The target is a bacterial YcfA family protein.

Target sequence: MSQADKLLAKILSGTSDKNIAFEQLCQLLIKLGFDERIRGSHHIYTKDGIEEILNLQPKQGKAKAYQVKQVREVILKYELGEQDESAL

Starting minibinder sequence: SLRRFQMAIIAPAGKEVSMEIVEEEFRAQGLSFDREKVRIREGKINENGDDIPKTIFIPIISKDAKAVERAAERVEARLGKLIPAVVDVRRVQ

Structure prediction before any mutation:
Amino acid sequence: MSQADKLLAKILSGTSDKNIAFEQLCQLLIKLGFDERIRGSHHIYTKDGIEEILNLQPKQGKAKAYQVKQVREVILKYELGEQDESAL
Amino acid sequence: SLRRFQMAIIAPAGKEVSMEIVEEEFRAQGLSFDREKVRIREGKINENGDDIPKTIFIPIISKDAKAVERAAERVEARLGKLIPAVVDVRRVQ
Repeated sequence: MSQADKLLAKILSGTSDKNIAFEQLCQLLIKLGFDERIRGSHHIYTKDGIEEILNLQPKQGKAKAYQVKQVREVILKYELGEQDESAL
Repeated sequence: SLRRFQMAIIAPAGKEVSMEIVEEEFRAQGLSFDREKVRIREGKINENGDDIPKTIFIPIISKDAKAVERAAERVEARLGKLIPAVVDVRRVQ
């Protein structure tokens, strides 16, 4: 199980939103196919077919809890975490 | 051919976004927008003290994708002198 798979499961559980490493969240979004644009401390994520724009900023190396919740809701809404559909 | 775009202006909840700047830069690029179709997702300061930003969504119809991109860049540059604003534009549909 990759580090990204473990992080995805942690985010989807909703139990650790205050304890998600900012850099790991950013790398997850890139792996999920989001484009990144950096403006100062803002990391802006967009993806074709997704209406939402994710604006992440770190707080002492961690993502803010509301940002983790926003990411979870987008992942669920667009079924971006459907790794189990390829169950081999 | 005419294409649909959405401009998103992301700003701190407690900061005012100058729509005059937006209108000036649209006009400079030969663009306009329908004020009645502008949507605002309000921001707030939550219980933890996080500034959850507001977003202003401006739908744009134009044949000129480069003009739309230039307007977004100039809006961001000018708003950025006043508030910590980020502007993004995407083609939709």

All structures and effects described here are predictions from a structural model, plausible but unverified by measurement.

## Mutant 1: R90Q

Per the model, R90Q appears to compromise binding. R90, on the binder's sixth strand, rests against target T46, whereas the glutamine mutant cannot be placed reliably on the target. The shorter side chain may cover this patch less well. The starting design remains the parent sequence, the one on which further changes are made.

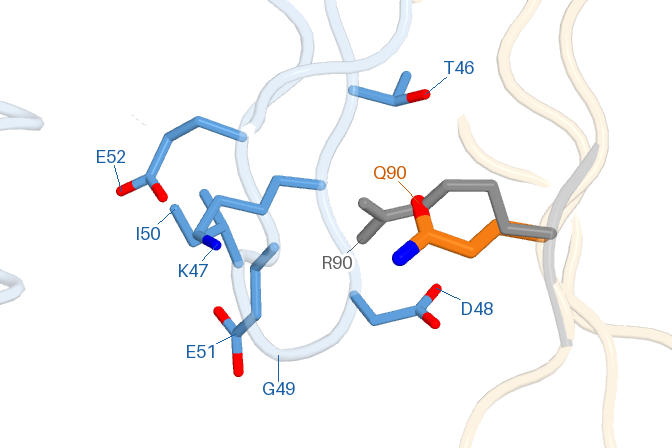
R90Q is overlaid on the parent pose near target T46 through E52, with the old side chain in gray, the new one in orange and target residues in blue. In every panel, a dashed line is a polar contact in that particular model; a bond that most other predictions lack is treated as absent in the text.

## Mutant 2: F57V and V87F

Predicted binding with F57V and V87F improves greatly. Neither original residue touches the target consistently. Now V57, on the fifth strand, meets target I53, and F87, on the sixth, makes a backbone hydrogen bond to target R39. Elsewhere, binder R41 gains a hydrogen bond to the backbone of target I53, R90 gains one to target T46, and D88 settles against target R37. The smaller valine may let the surfaces close together, although the two changes are not separated here. Both enter the parent sequence.

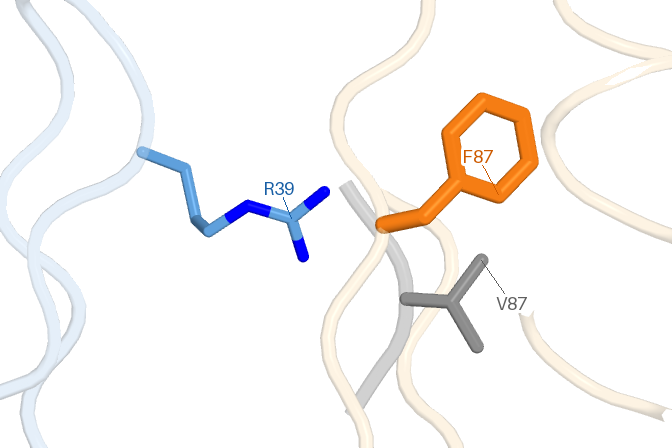
V87F is shown with target R39.

## Mutant 3: E76K

Calculations indicate that E76K strongly disfavors complex formation. E76, on the binder's second helix, forms a salt bridge with target R39. Lysine puts a positive charge beside that same arginine, probably turning attraction into repulsion. The parent sequence keeps E76.

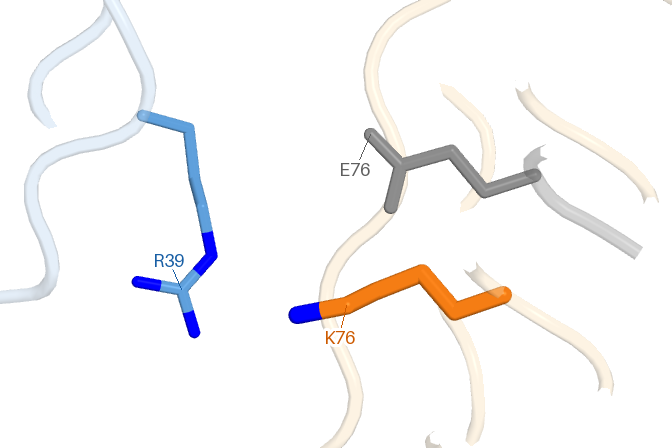
E76K is shown with target R39.

## Mutant 4: F87Q and R90T

In the model, F87Q and R90T render the binder far less sticky toward the target. In the parent, F87 makes its backbone bond to target R39, while R90 engages target T46 and pairs with target D48. The mutant has no dependable bound arrangement. Threonine is probably too short to replace arginine, but either change could contribute, and neither is kept.

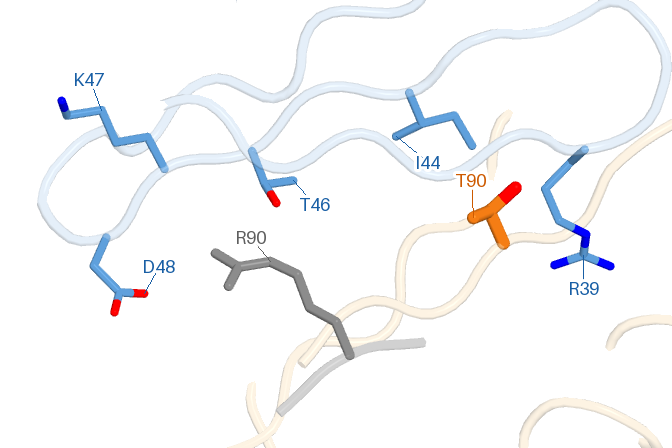
R90T is overlaid on the parent pose, with target R39, I44, T46, K47 and D48.

## Mutant 5: I52E and F87V

Set against the parent sequence, the mutant with I52E and F87V is predicted to bind worse. V87 preserves the backbone bond to target R39. On the binder's fourth strand, E52 lies against target Y66 as I52 does, but neighboring D50 loses its contact with that ring. A carboxylate plausibly suits an aromatic surface less well than a hydrocarbon does, though F87V may share the cost. Both changes are dropped.

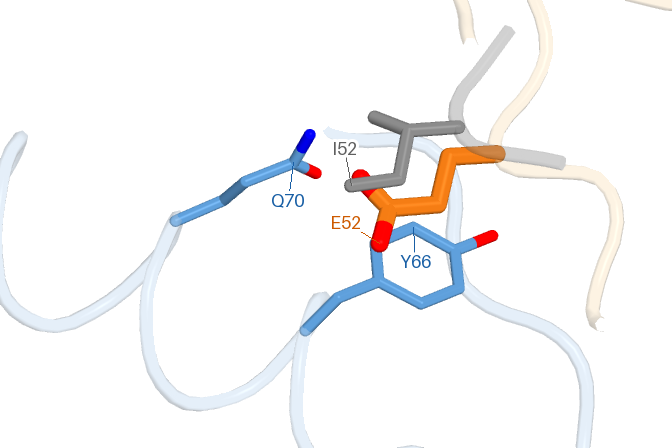
I52E is shown with target Y66 and Q70.

## Mutant 6: N46D and R90Y

Put simply, N46D and R90Y are expected to make the binder stick more tightly. Y90 gives up arginine's hydrogen bond and salt bridge but lies against both target R37 and T46, a role suited to a broad ring. On the third strand, D46 grazes target Y66, where N46 has no lasting contact. Binder N48 also gains a hydrogen bond to target K18, while D50 pairs with target K59 and touches K64. Either region could supply the gain, and both changes join the parent sequence.

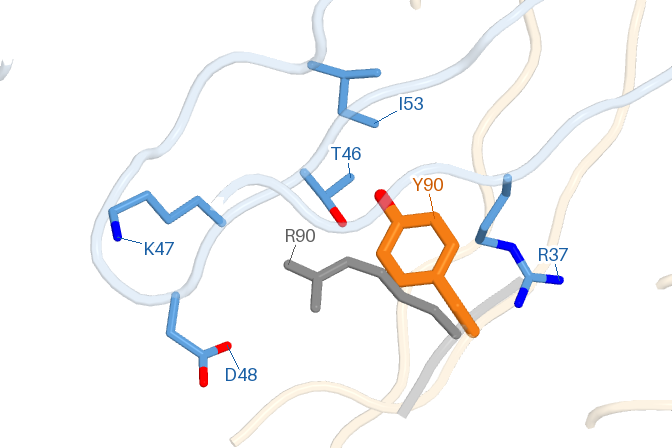
R90Y is shown with target R37, T46, K47, D48 and I53.

## Mutant 7: T55I

Per the model, T55I appears to boost binding. T55, on the binder's fifth strand, has no stable target contact, and isoleucine only brushes target I53 and N55. So light a touch hardly explains the gain, and isoleucine's greater hydrophobicity may instead help to steady the binder's sheet. The change is carried forward.

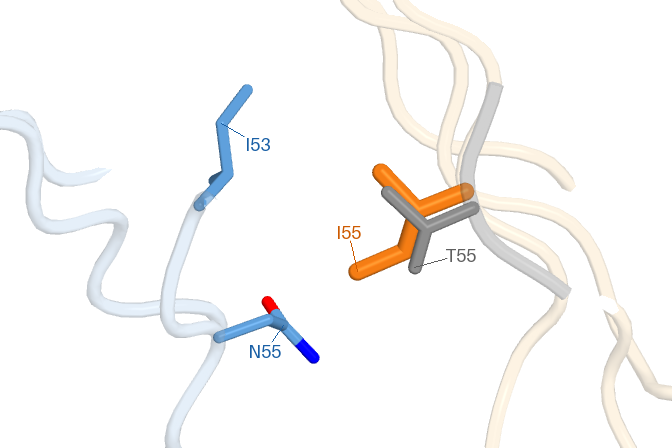
T55I is shown with target I53 and N55.

## Mutant 8: R41P and D46R

Predicted binding with R41P and D46R worsens sharply. On the second strand, P41 loses the hydrogen bond that arginine makes to the backbone of target I53. R46 leaves target Y66, and the backbone bond from binder D51 to that tyrosine also disappears. Proline has no hydrogen to donate and may distort the strand, but its share of the loss is unresolved. The parent sequence stands.

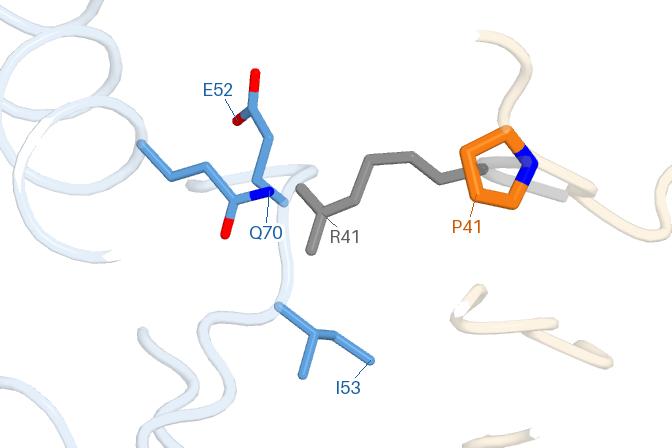
R41P is shown with target E52, I53 and Q70.

## Mutant 9: R39K and I52M

Calculations indicate that R39K and I52M together are roughly neutral toward complex formation. Binder R39, on the second strand, lies along target E51 and hydrogen-bonds to its backbone. Lysine keeps the contact and trades that bond for a salt bridge. M52, nonpolar and flexible, takes over isoleucine's place against target Y66. Each seems an adequate substitute, but neither is adopted.

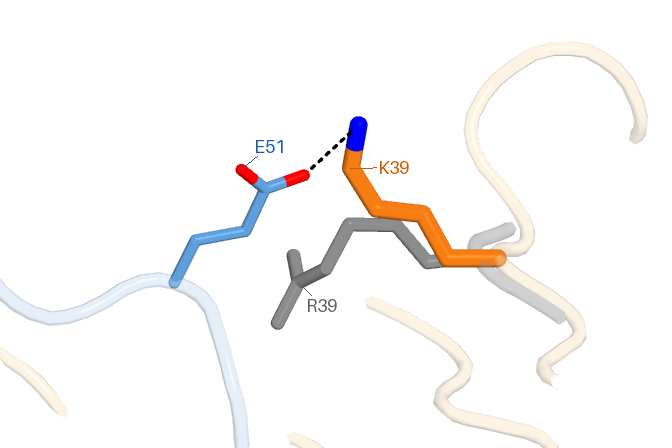
Binder R39K is shown with target E51.

## Mutant 10: D51V and P53I

As modelled, D51V and P53I leave the binder much less sticky. Both original residues hold target Y66, D51 through a backbone hydrogen bond and P53 by leaning on it from the loop after the fourth strand. No reliable complex emerges for the mutant. Proline's rigid ring may help to shape this segment around the tyrosine, though the two effects cannot be told apart. Neither change is retained.

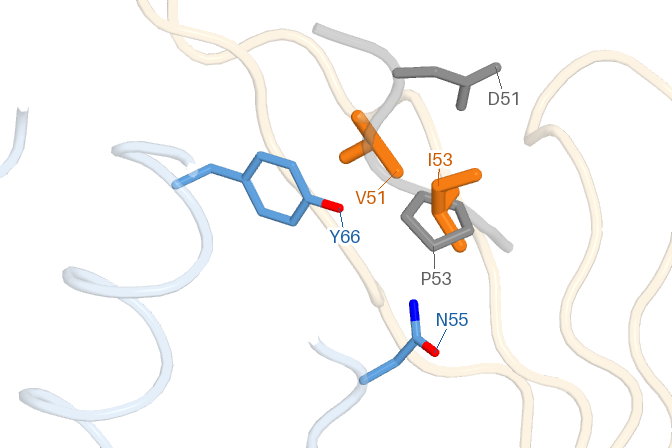
P53I and D51V are overlaid on the parent pose, with target N55 and Y66.

## Mutant 11: D88N

Compared with the parent sequence, the D88N mutant is predicted to bind far worse. D88, on the sixth strand, forms salt bridges with both target R37 and R39. Asparagine still touches R37 and also meets target I44, but forms neither bridge. Since the two side chains are nearly the same size, the loss points to the negative charge. D88 stays.

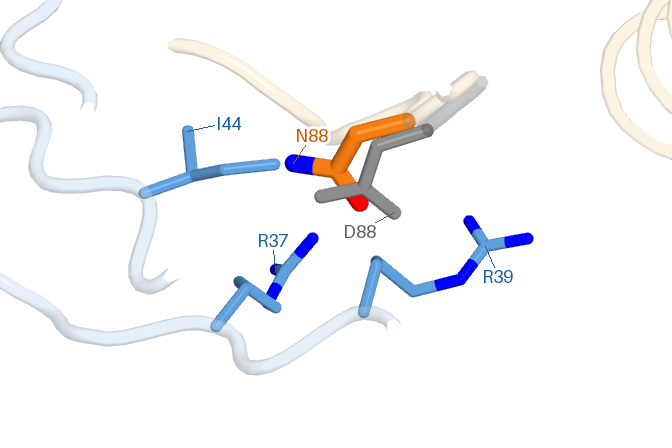
D88N is shown with target R37, R39 and I44.

## Mutant 12: I52L

In short, I52L is expected to make the binder stick much less tightly. Leucine still contacts target Y66 and reaches Q67, but binder D50, D51 and P53 all lose their hold on the tyrosine. New contacts from binder K44, D50 and D51 to target Y66, K59 and K64, respectively, do not compensate. Leucine and isoleucine differ only in branching, so shape appears to matter here beyond hydrophobicity. The parent sequence keeps I52.

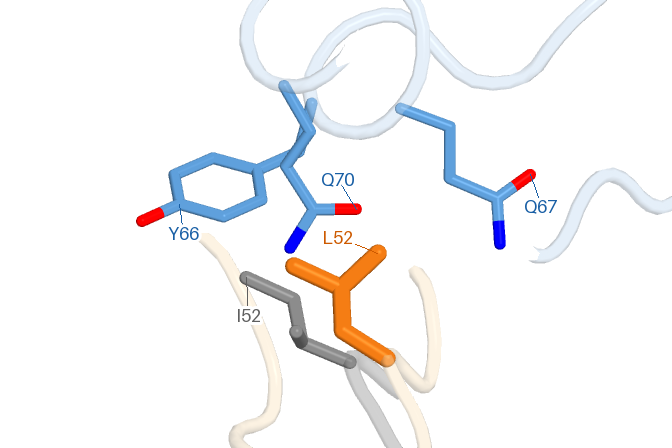
I52L is shown with target Y66, Q67 and Q70.

## Mutant 13: D46P

Per the model, D46P appears to be about neutral. Proline gives up aspartate's glancing contact with target Y66, and binder D51 loses its backbone bond to the same residue. This suggests that neither interaction is essential. The parent sequence is unchanged.

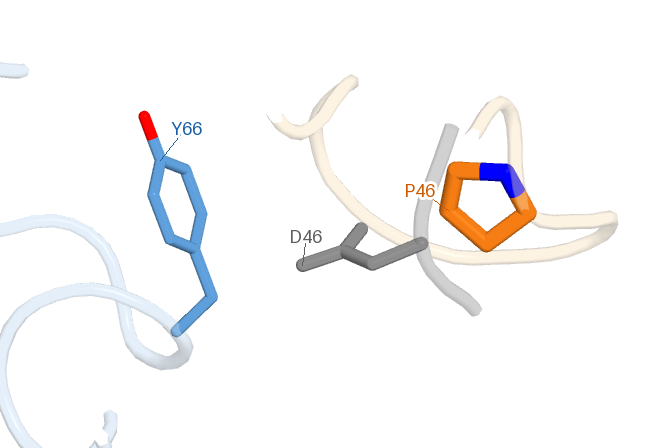
D46P is shown with target Y66.

## Mutant 14: D51L and I52F

Predicted binding with D51L and I52F falls steeply. The changes replace two adjacent partners of target Y66, one bonded through the backbone and one in nonpolar contact, and the mutant's position on the target becomes uncertain. The bulkier pair may crowd the site, but there are no dependable contacts to confirm this. Both are discarded.

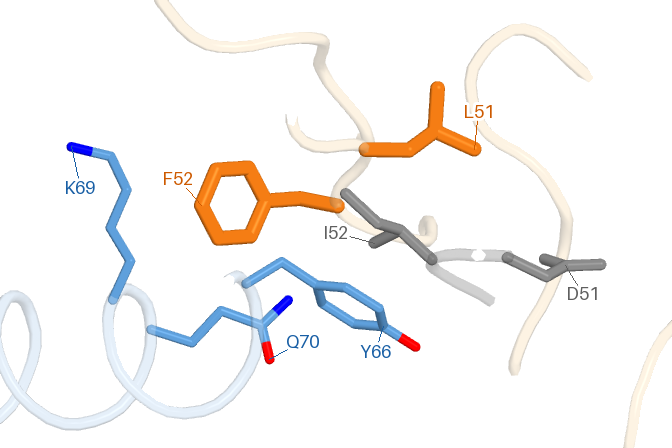
I52F and D51L are shown with target Y66, K69 and Q70.

## Mutant 15: R39K and F87D

Calculations indicate that R39K and F87D heavily disfavor the complex. Binder K39 again pairs with target E51, but D87 loses the backbone bond to target R39 and the binder shifts. Binder I10, D51 and V86 lose contacts with target I44, Y66 and R39, respectively. Because R39K is tolerated in mutant 9, the likelier cause is aspartate, a poor strand former, at position 87. Neither change is kept.

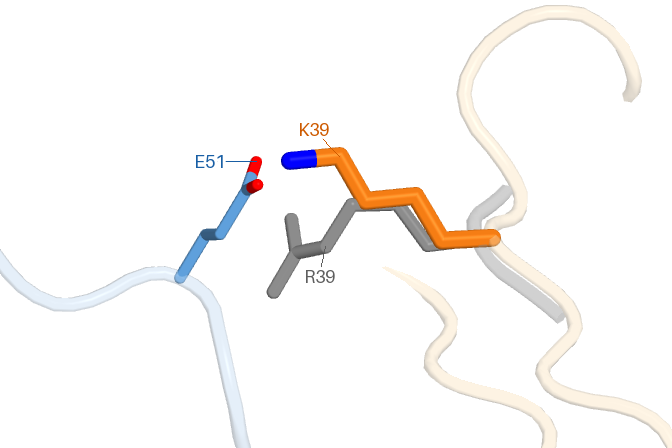
Binder R39K is shown beside target E51.

## Mutant 16: D46N and D50E

In the model, D46N and D50E render the binder less sticky. N46 skims target Y66 just as aspartate does. E50 still touches Y66 but loses the salt bridge to target K59 and the contact with K64, and the backbone bond from binder D51 to Y66 goes too. The extra methylene may misplace the charge, although D46N could also contribute. Both aspartates remain.

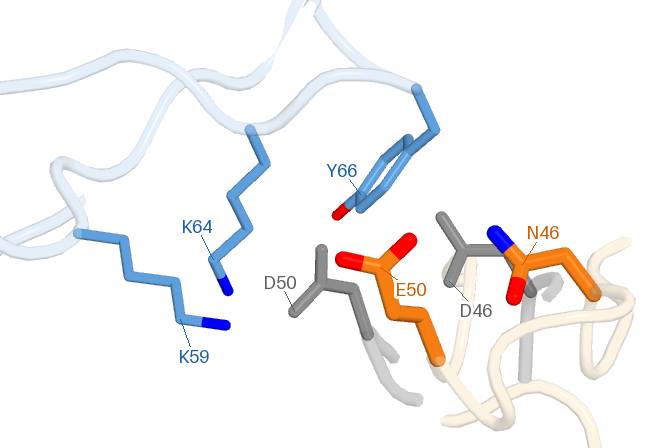
D50E and D46N are shown with target K59, K64 and Y66.

## Mutant 17: F87A

Weighed against the parent sequence, the F87A mutant is predicted to bind about equally well. Alanine preserves the backbone bond to target R39, while binder Y90 exchanges its contact with target R37 for one with I53. The phenyl ring thus seems dispensable, which hints that F57V matters more in mutant 2. F87 stays in the parent sequence.

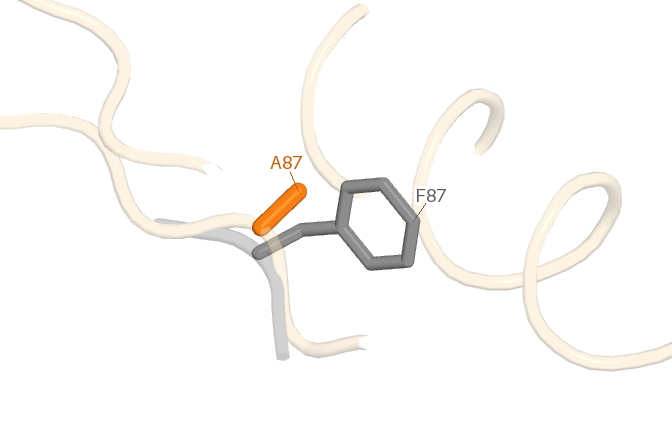
F87A is shown with no target residue close enough to be drawn.

## Mutant 18: R41S and I52Y

Put simply, R41S and I52Y are expected to loosen the binder's grip greatly. Y52 stays against target Y66 and adds a hydrogen bond to Q70. The short S41, however, loses the bond to the backbone of target I53, and binder V89 loses its backbone bond to target R37. Both mutants lacking R41 fare badly, which suggests that its reach matters, though each carries a second change. The pair is not adopted.

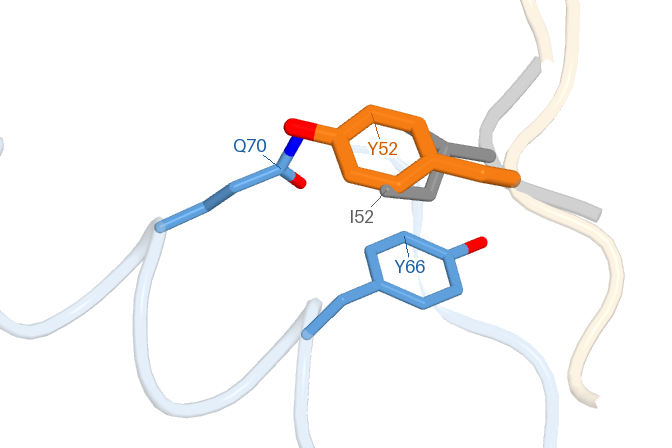
I52Y is shown with target Y66 and Q70.

## The final design and its interface

The best design is mutant 7, which carries N46D, T55I, F57V, V87F and R90Y and is predicted to bind far better than the start.

Final sequence: SLRRFQMAIIAPAGKEVSMEIVEEEFRAQGLSFDREKVRIREGKIDENGDDIPKIIVIPIISKDAKAVERAAERVEARLGKLIPAVFDVYRVQ

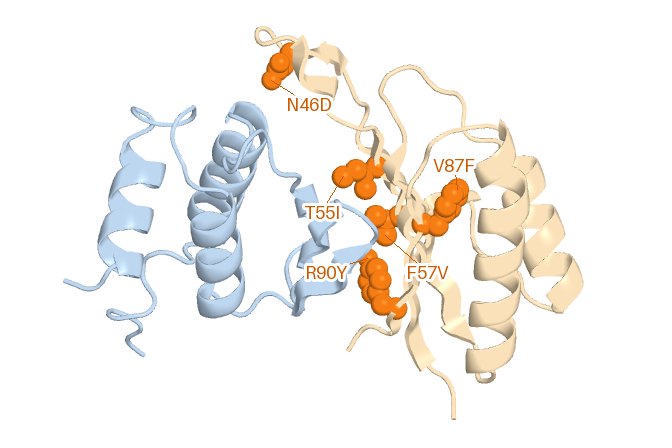
The whole final complex is shown with the target in pale blue, the binder in pale orange and the side chains that differ from the start as orange spheres.

The predictions favor acidic side chains at binder positions 76 and 88, both facing target R39 and the latter also R37. Beside them, positions 87 and 89 bond through the backbone, so alanine serves about as well as phenylalanine at 87. Position 90 seems to need a large side chain over target T46, with tyrosine in the best combination. Around target I53, the favored binder residues are the branched, nonpolar V57 and I55 and the long hydrogen-bond donor R41, while either arginine or lysine at 39 suits target E51. Target Y66 is best cradled by binder D50, D51, I52 and P53, with D50 also pairing with target K59 and methionine apparently tolerated at 52.

The predictions argue most directly against reversing the charge at 76, removing it at 88, and placing leucine at 52 or glutamine at 90. With less certainty, since the changes come in pairs, they also disfavor acidic or aromatic residues at 52, glutamate at 50, aspartate at 87 and the loss of R41.